Client: An arginine stands beside a glutamate on a helix of the target, mRNA interferase, at the edge of a hydrophobic patch. What suits such a site?

The target sequence is: MRRGDVRLTDLEPVRGSKANKRRPAVIVSNDRANETAGRVGRGVVTVVPVTGNIARVFPFQTLLPAELTGLRVDSKAQAEQVRSVTVERVGPLVGRVPPAVLRELDEALRLHLQLQGSRAVADG

The starting minibinder is: SKVEIIRRFIEEHAGNVSPMMAKKMLRFLEEIERDGAKEEILKRYFRFLGRRLVKSEEDKKAHEKAFKIFLQ

Backbone model:
């Protein structure tokens, strides 16, 4: 698995509820960590949840157009809901965030986490 | 140019979405341009914009007209 993958992921914080649903999530942990967790089958990766509800998009959220990501519907990544999950919760690949979109997601993460050195500004 | 066709379409229809959404749409176009303005990527993006910036039959016709020009 690589940074920018969109994978079906079990995002439930507790036991499987009556609807044990997987949801799309963008892998945002670094690829060294992703490779290790994927190879060992244990550990954590960091993900940003994805939703098809795009009626409102906040500054810390990123559009994921279906045609650019391979998702079934236009979606958004919710950087404010960034979280770690155990690698066992991460399922099949359902899309990929292209570089242009991934840079917007990086900026959304920087904004939400108040990280210094905006790459979007520095890169132009 | 093809980038300018899309930029003008966003600007002319920006009132159909929130100011934040319009700003994000223009930034996406800038990022696509930064990556070399690849025609297939611009085409896919313009299709997406046709779903999100079109609220009326007039908007739909404007998108279809602009998309035909874009494909030339």
């Amino acid at each position: 698995m690589r940074r920018g993958d969109v994978r079906l992921t079990d995002l439930e914080p507790v036991r499987g509820s009556k609807a044990n649903k997987r949801r799309p999530a963008v892998i945002v942990s670094n690829d060294r960590a992703n490779e290790t967790a994927g190879r060992v089958g244990r550990g954590v990766v960091t993900v940003v949840p994805v939703t098809g509800n795009i009626a409102r998009v906040f500054p810390f959220q990123t559009l994921l157009p279906a045609e650019l990501t391979g998702l079934r519907v236009d979606s958004k990544a919710q950087a404010e809901q960034v979280r770690s999950v155990t690698v066992e919760r991460v399922g099949p690949l359902v899309g990929r965030v292209p570089p242009a979109v991934l840079r917007e997601l990086d900026e959304a993460l920087r904004l939400h986490l108040q990280l210094q050195g905006s790459r979007a500004v520095a890169d132009g | 140019s093809k980038v300018e066709i899309i930029r003008r379409f966003i600007e002319e229809h920006a009132g159909n979405v929130s100011p934040m959404m319009a700003k994000k749409m223009l930034r996406f176009l800038e990022e696509i341009e930064r990556d070399g303005a690849k025609e297939e990527i611009l085409k896919r993006y313009f299709r997406f914009l046709g779903r999100r910036l079109v609220k009326s039959e007039e908007d739909k016709k404007a998108h279809e007209k602009a998309f035909k020009i874009f494909l030339q």

Consultant: That is the target's Arg103, next to Glu104. The binder's second helix runs from there to Val57 and Pro59, while its third faces Leu63, Pro65, Glu67, Leu68 and Asp74. All structures and outcomes here are computed rather than measured. Mutations are always in the binder, and residues cited from 54 upward are the target's.

Client: The first trial is arginine 44 to asparagine. The arginine rests against target Glu67 and Leu68. What happens?

Consultant: It ranks far worse than the start, and the binder cannot be placed reliably. Asparagine may be too short to cover Leu68, and it offers Glu67 no positive charge.

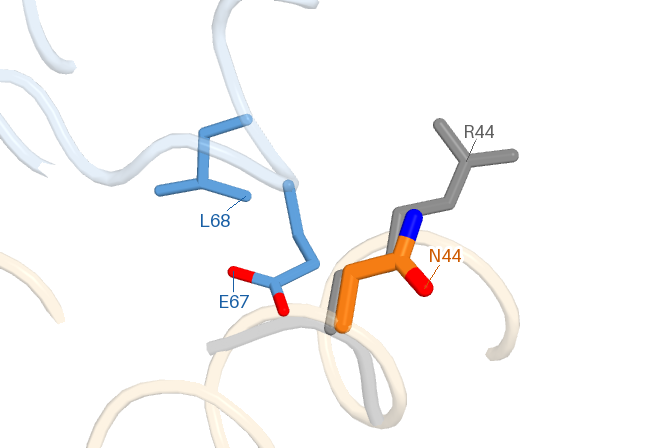
Arginine 44 to asparagine, with the old side chain gray, the new one orange, and target Glu67 and Leu68 blue. The close-ups each come from a single predicted structure, whose polar contacts are dashed; some don't hold up in repeat predictions, and the text doesn't count them.

Client: What about arginine 44 to lysine, with arginine 52 to glutamine? Arg52 touches target Ile54.

Consultant: The pair comes out ahead in the prediction and becomes the current lead. Lys44 keeps both contacts, probably because it is still long and positive, and Gln52 hydrogen-bonds to target Asp74. Either mutation could account for the gain.

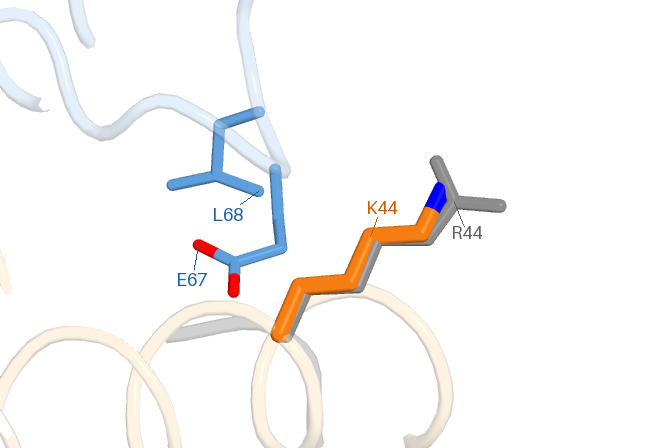
Arginine 44 to lysine beside target Glu67 and Leu68.

Client: Next is glutamate 31 to proline. Glu31 lies against target Ala100 and Glu104, and makes a salt bridge and a backbone hydrogen bond with Arg103.

Consultant: This ranks better and is carried forward. Pro31 still touches Ala100 and Glu104 but gives up the bonds to Arg103, while binder Met20, Phe28 and Tyr45 pick up hydrophobic contacts. Removing a negative charge beside Glu104 may outweigh both the lost bonds and proline's usual strain on a helix.

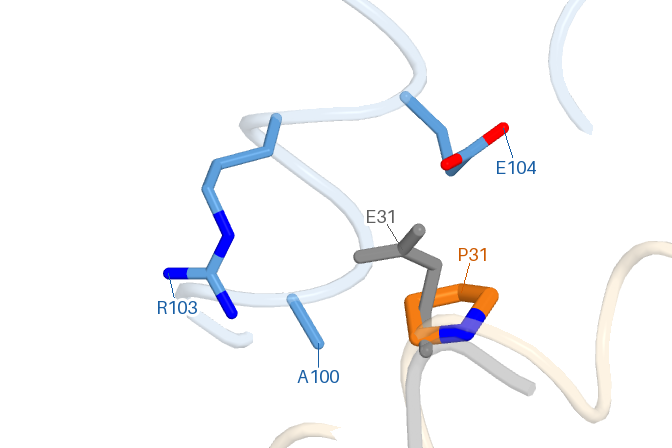
Glutamate 31 to proline near target Ala100, Arg103 and Glu104.

Client: And arginine 47 to histidine, with phenylalanine 48 to lysine? Arg47 only grazes target Glu67, while Phe48 sits on Leu63, Pro65 and Asp74.

Consultant: That falls far behind the current lead, with no dependable binding arrangement. Putting a charge on a largely hydrophobic patch is the likelier cause, though the trial does not separate the mutations.

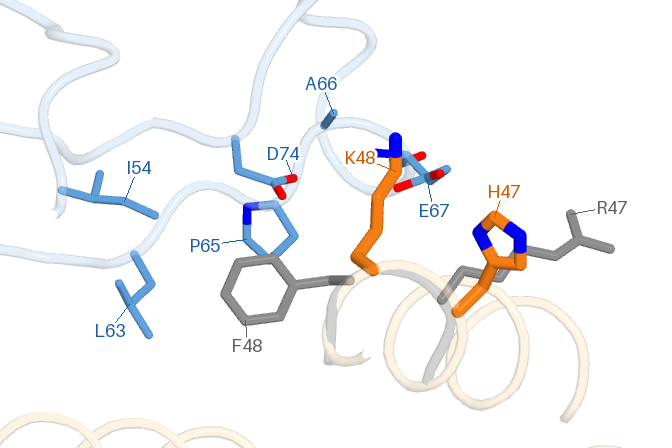
Arginine 47 to histidine and phenylalanine 48 to lysine, overlaid on the earlier pose near target Leu63, Pro65, Glu67 and Asp74.

Client: Take methionine 21 to glutamine, with aspartate 35 to serine. Met21 nestles among target Ile54, Val57 and Leu63, and Asp35 forms a salt bridge with Arg103.

Consultant: The variant ranks far worse. Gln21 keeps Val57 and hydrogen-bonds to the Ile54 backbone but leaves Leu63, and Ser35 hardly reaches Ala100 or Arg103. Poorer hydrophobic cover and the missing salt bridge could both contribute.

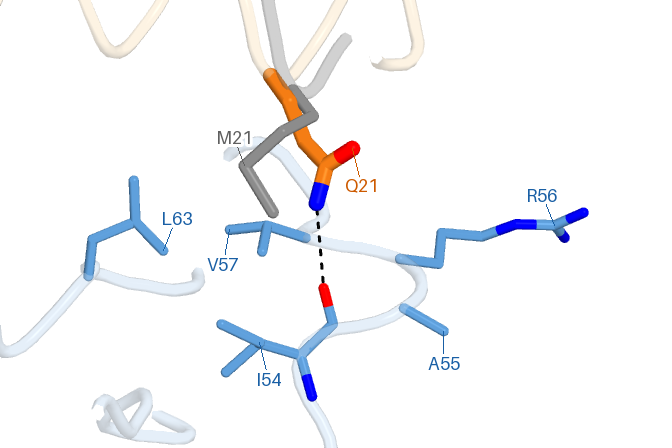
Methionine 21 to glutamine among target Ile54, Val57 and Leu63.

Client: How does methionine 20 to asparagine fare? Met20 covers target Val57 and Pro59.

Consultant: It comes out behind. Asn20 just brushes Val57, and binder Lys24 loses its hydrogen bond to the target's Phe58 backbone. A short polar side chain seems a poor match for this nonpolar stretch of loop.

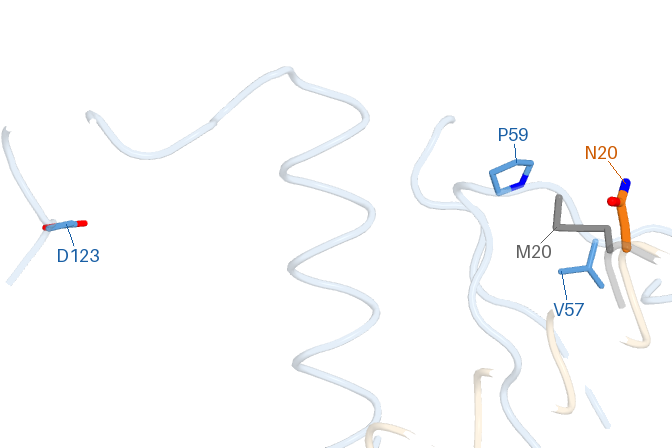
Methionine 20 to asparagine near target Val57 and Pro59.

Client: What of arginine 27 to asparagine, with aspartate 35 to tryptophan? Arg27 has no stable partner in the current lead, and Asp35 pairs with target Arg103.

Consultant: Together they rank worse. Asn27 finds no lasting contact either, and Trp35 spreads over target Pro98, Pro99 and Ala100. That added surface may not repay the lost salt bridge, although an effect from position 27 remains possible.

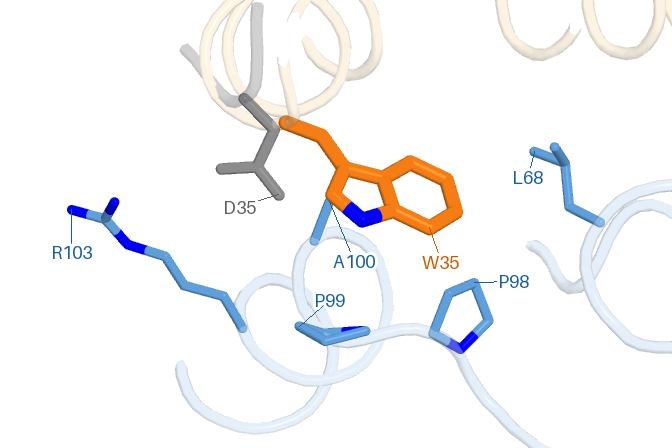
Aspartate 35 to tryptophan near target Pro98, Pro99, Ala100 and Arg103.

Client: Suppose the mutation is phenylalanine 48 to isoleucine, replacing the ring on target Leu63, Pro65 and Asp74.

Consultant: The prediction puts it far behind. Ile48 touches Ile54 and Leu63, and the whole binder shifts, taking its Met21 off Leu63. Hydrophobicity alone appears insufficient here, and the broad, flat ring may help set how the binder sits.

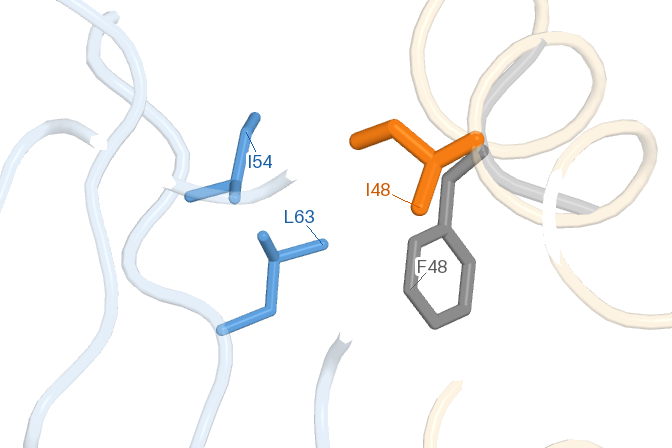
Phenylalanine 48 to isoleucine near target Ile54 and Leu63, with the old binder overlaid on the new pose.

Client: Now methionine 20 to phenylalanine, with proline 31 to valine. Met20 meets target Val57 and Pro59, and Pro31 meets Ala100 and Glu104.

Consultant: This pair ranks worse. Val31 keeps the proline's partners, but Phe20 holds only Pro59, and binder Phe28 leaves Leu63 and Pro65. A rigid ring may fit the loop less well than flexible methionine, but the valine could share the blame.

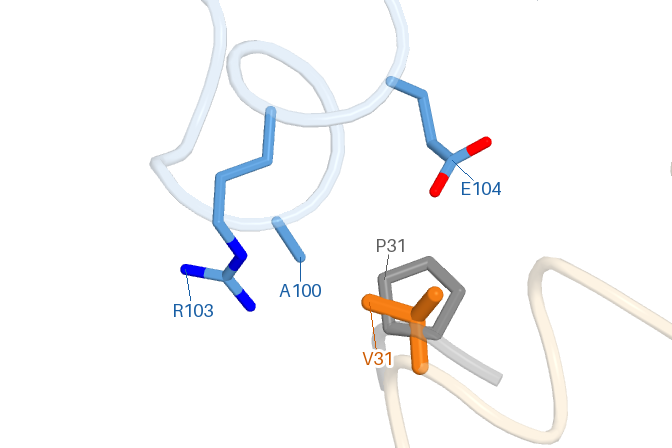
Proline 31 to valine near target Ala100, Arg103 and Glu104.

Client: How about phenylalanine 28 to leucine, with glutamine 52 to asparagine? Phe28 contacts target Leu63, Pro65, Leu68 and Val101, while Gln52 touches Ile54 and hydrogen-bonds to Asp74.

Consultant: They rank about level with the current lead, which stays. Leu28 lies against Pro65, Val101 and Glu104, Asn52 keeps the Asp74 bond, and binder Arg27 gains a salt bridge to Glu104. Gains and losses plausibly cancel.

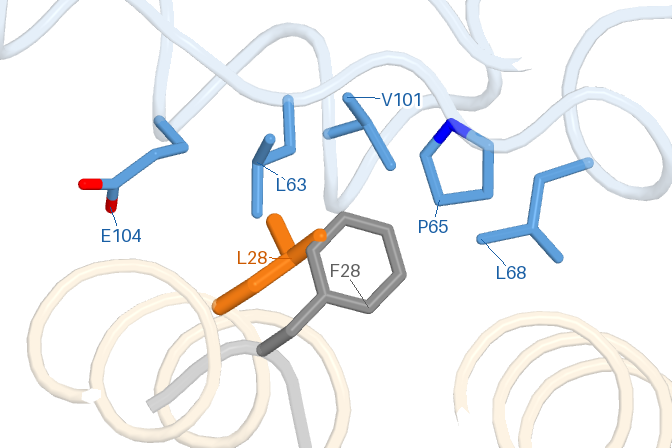
Phenylalanine 28 to leucine among target Leu63, Pro65, Leu68, Val101 and Glu104.

Client: Ile41 leans on target Leu68. What does isoleucine 41 to proline do?

Consultant: The ranking is essentially unchanged, and the mutation is not kept. Pro41 scarcely meets Leu68, suggesting that this contact adds little.

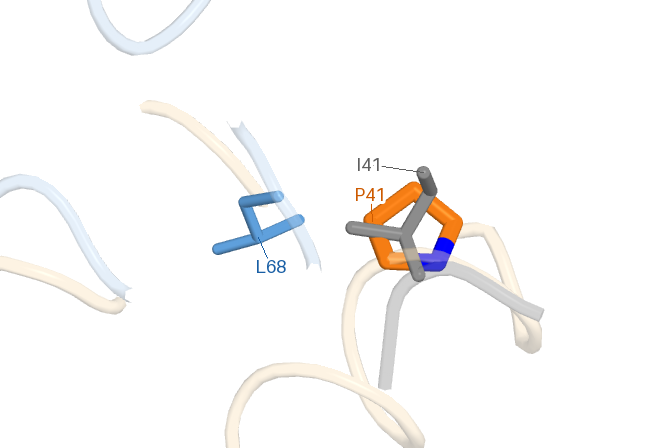
Isoleucine 41 to proline beside target Leu68.

Client: And arginine 27 to histidine, where the arginine has no persistent contact?

Consultant: It comes out about even, so arginine stays. His27 only skims target Glu104, and neither side chain seems to contribute much in this design.

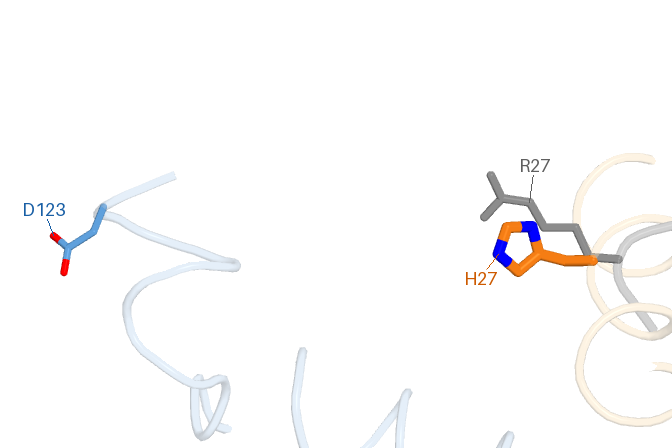
Arginine 27 to histidine, shown with target Asp123.

Client: What follows from methionine 21 to serine, in the cluster of target Ile54, Val57 and Leu63?

Consultant: It ranks far worse. Ser21 retains only a faint touch on Val57, and binder Met20 and Lys24 each lose a loop contact. This single mutation points to a need for a long hydrophobic side chain, which also fits the glutamine result.

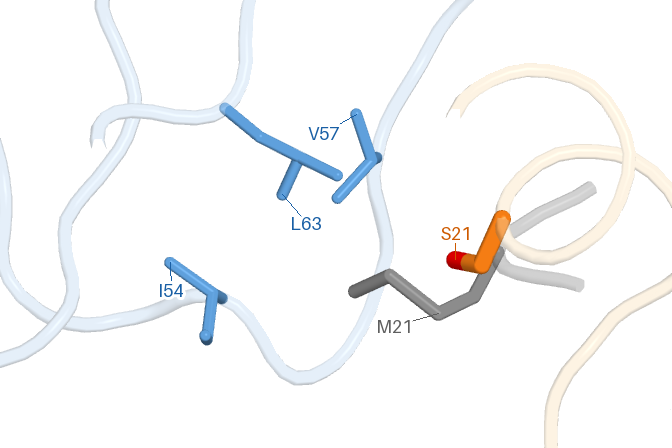
Methionine 21 to serine among target Ile54, Val57 and Leu63.

Client: Consider phenylalanine 28 to leucine, with proline 31 to asparagine. Phe28 lies on target Leu63, Pro65, Leu68 and Val101, and Pro31 on Ala100 and Glu104.

Consultant: This combination comes out ahead and becomes the current lead. Leu28 fits against Pro65, Ala100 and Val101. Asn31 hydrogen-bonds to Glu104 and the Ala100 backbone, and restores the backbone bond with Arg103, while binder Arg27 pairs with Glu104. A neutral amide probably suits this spot by bonding without glutamate's repulsion, though Asn31 is not tested alone.

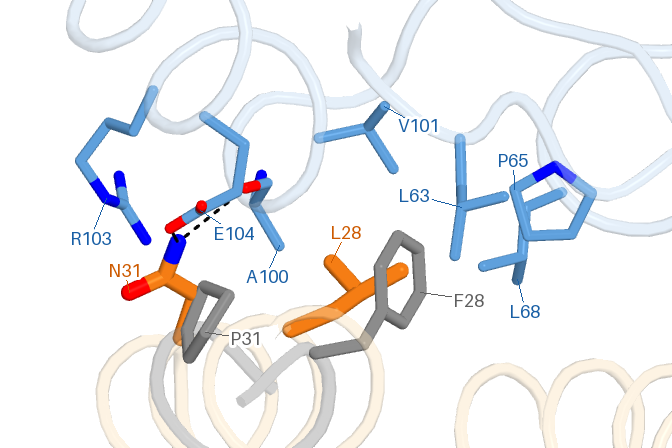
Phenylalanine 28 to leucine and proline 31 to asparagine near target Pro65, Ala100, Val101, Arg103 and Glu104.

Client: Then aspartate 35 to methionine, with arginine 51 to leucine? Asp35 bonds to target Arg103 and the Ala100 backbone, and Arg51 forms salt bridges with Glu67 and Asp74.

Consultant: That lands far behind in the prediction. Met35 rests on Pro98 and Ala100, and Leu51 has no consistent partner. Nonpolar side chains cannot replace these charge pairs, which likely explains the drop, but each position's share is unknown.

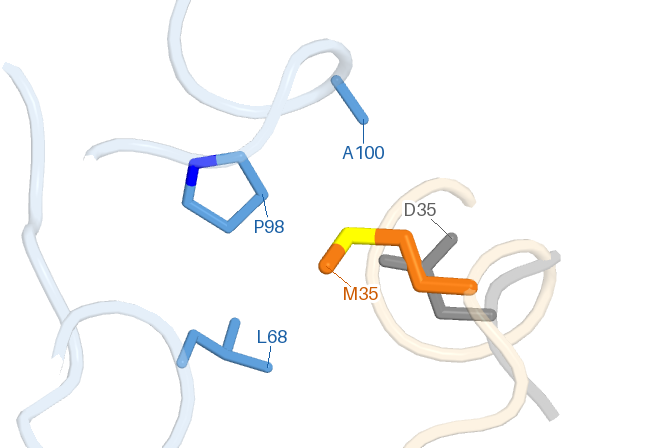
Aspartate 35 to methionine near target Pro98 and Ala100, with the old binder overlaid on the new pose.

Client: What about glutamine 52 to asparagine by itself? Gln52 hydrogen-bonds to target Asp74.

Consultant: The two rank about the same, and glutamine remains. Asn52 makes the same bond, so either amide appears to serve.

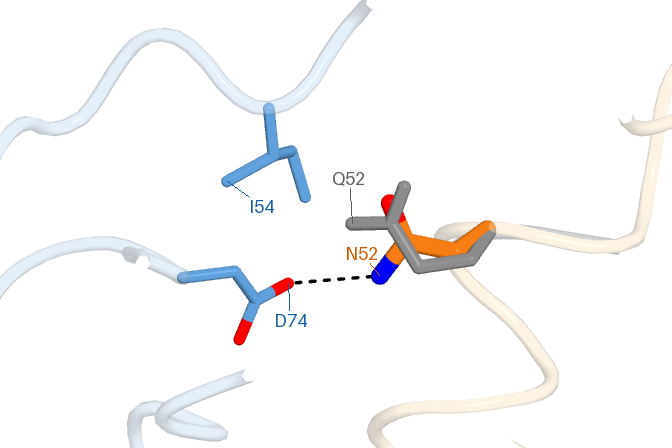
Glutamine 52 to asparagine near target Ile54 and Asp74.

Client: And lysine 24 to tyrosine? Lys24 lies across target Val57 and Pro59 and hydrogen-bonds to the backbone of Phe58, Pro59 and Gln61.

Consultant: It ranks worse. Tyr24 instead contacts Thr62, Leu63 and Glu104, with a hydrogen bond to the Leu63 backbone. Lysine's charged tip can serve several backbone carbonyls at once, which a tyrosine hydroxyl probably cannot match.

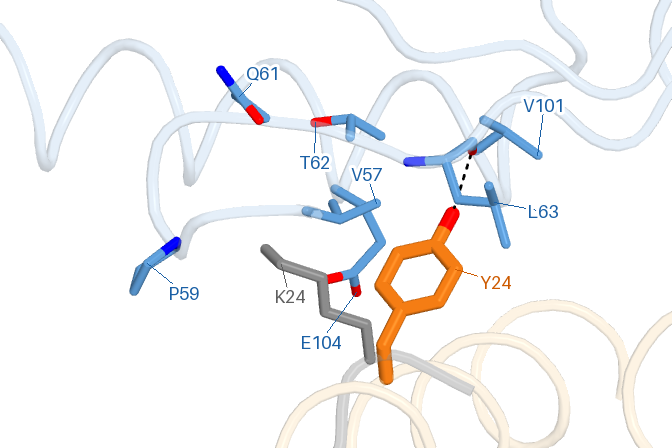
Lysine 24 to tyrosine near target Val57, Pro59, Gln61, Thr62, Leu63 and Glu104.

Client: Which design is best overall?

Consultant: The current lead, which ranks far better than the start and has a confidently predicted interface. Relative to the start, it carries phenylalanine 28 to leucine, glutamate 31 to asparagine, arginine 44 to lysine and arginine 52 to glutamine.

Its sequence is: SKVEIIRRFIEEHAGNVSPMMAKKMLRLLENIERDGAKEEILKKYFRFLGRQLVKSEEDKKAHEKAFKIFLQ

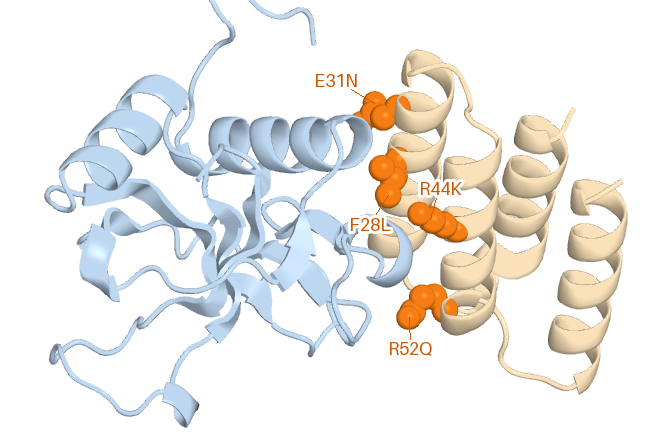
The whole final complex, with the target pale blue, the binder pale orange and side chains that differ from the start as orange spheres.

Client: So what does this target want from a binder?

Consultant: The predictions favor hydrophobic anchors, with binder Met21 against target Val57 and Leu63, and the Phe48 ring over Pro65. At the target's Pro59 loop, they favor flexible Met20 and a Lys24 that bonds to the backbone. Position 44 does best long and positive, beside Glu67 and Leu68.

On the less certain evidence of paired mutations, they also favor Leu28 with a neutral, hydrogen-bonding Asn31, Asp35 opposite target Arg103, and Arg51 between Glu67 and Asp74. Binder positions 27, 41 and 52 tolerate the single substitutions tried.

The predictions argue against small or polar residues at the anchors, isoleucine at 48, tyrosine at 24, a negative charge next to target Glu104, and trading salt bridges for hydrophobic bulk.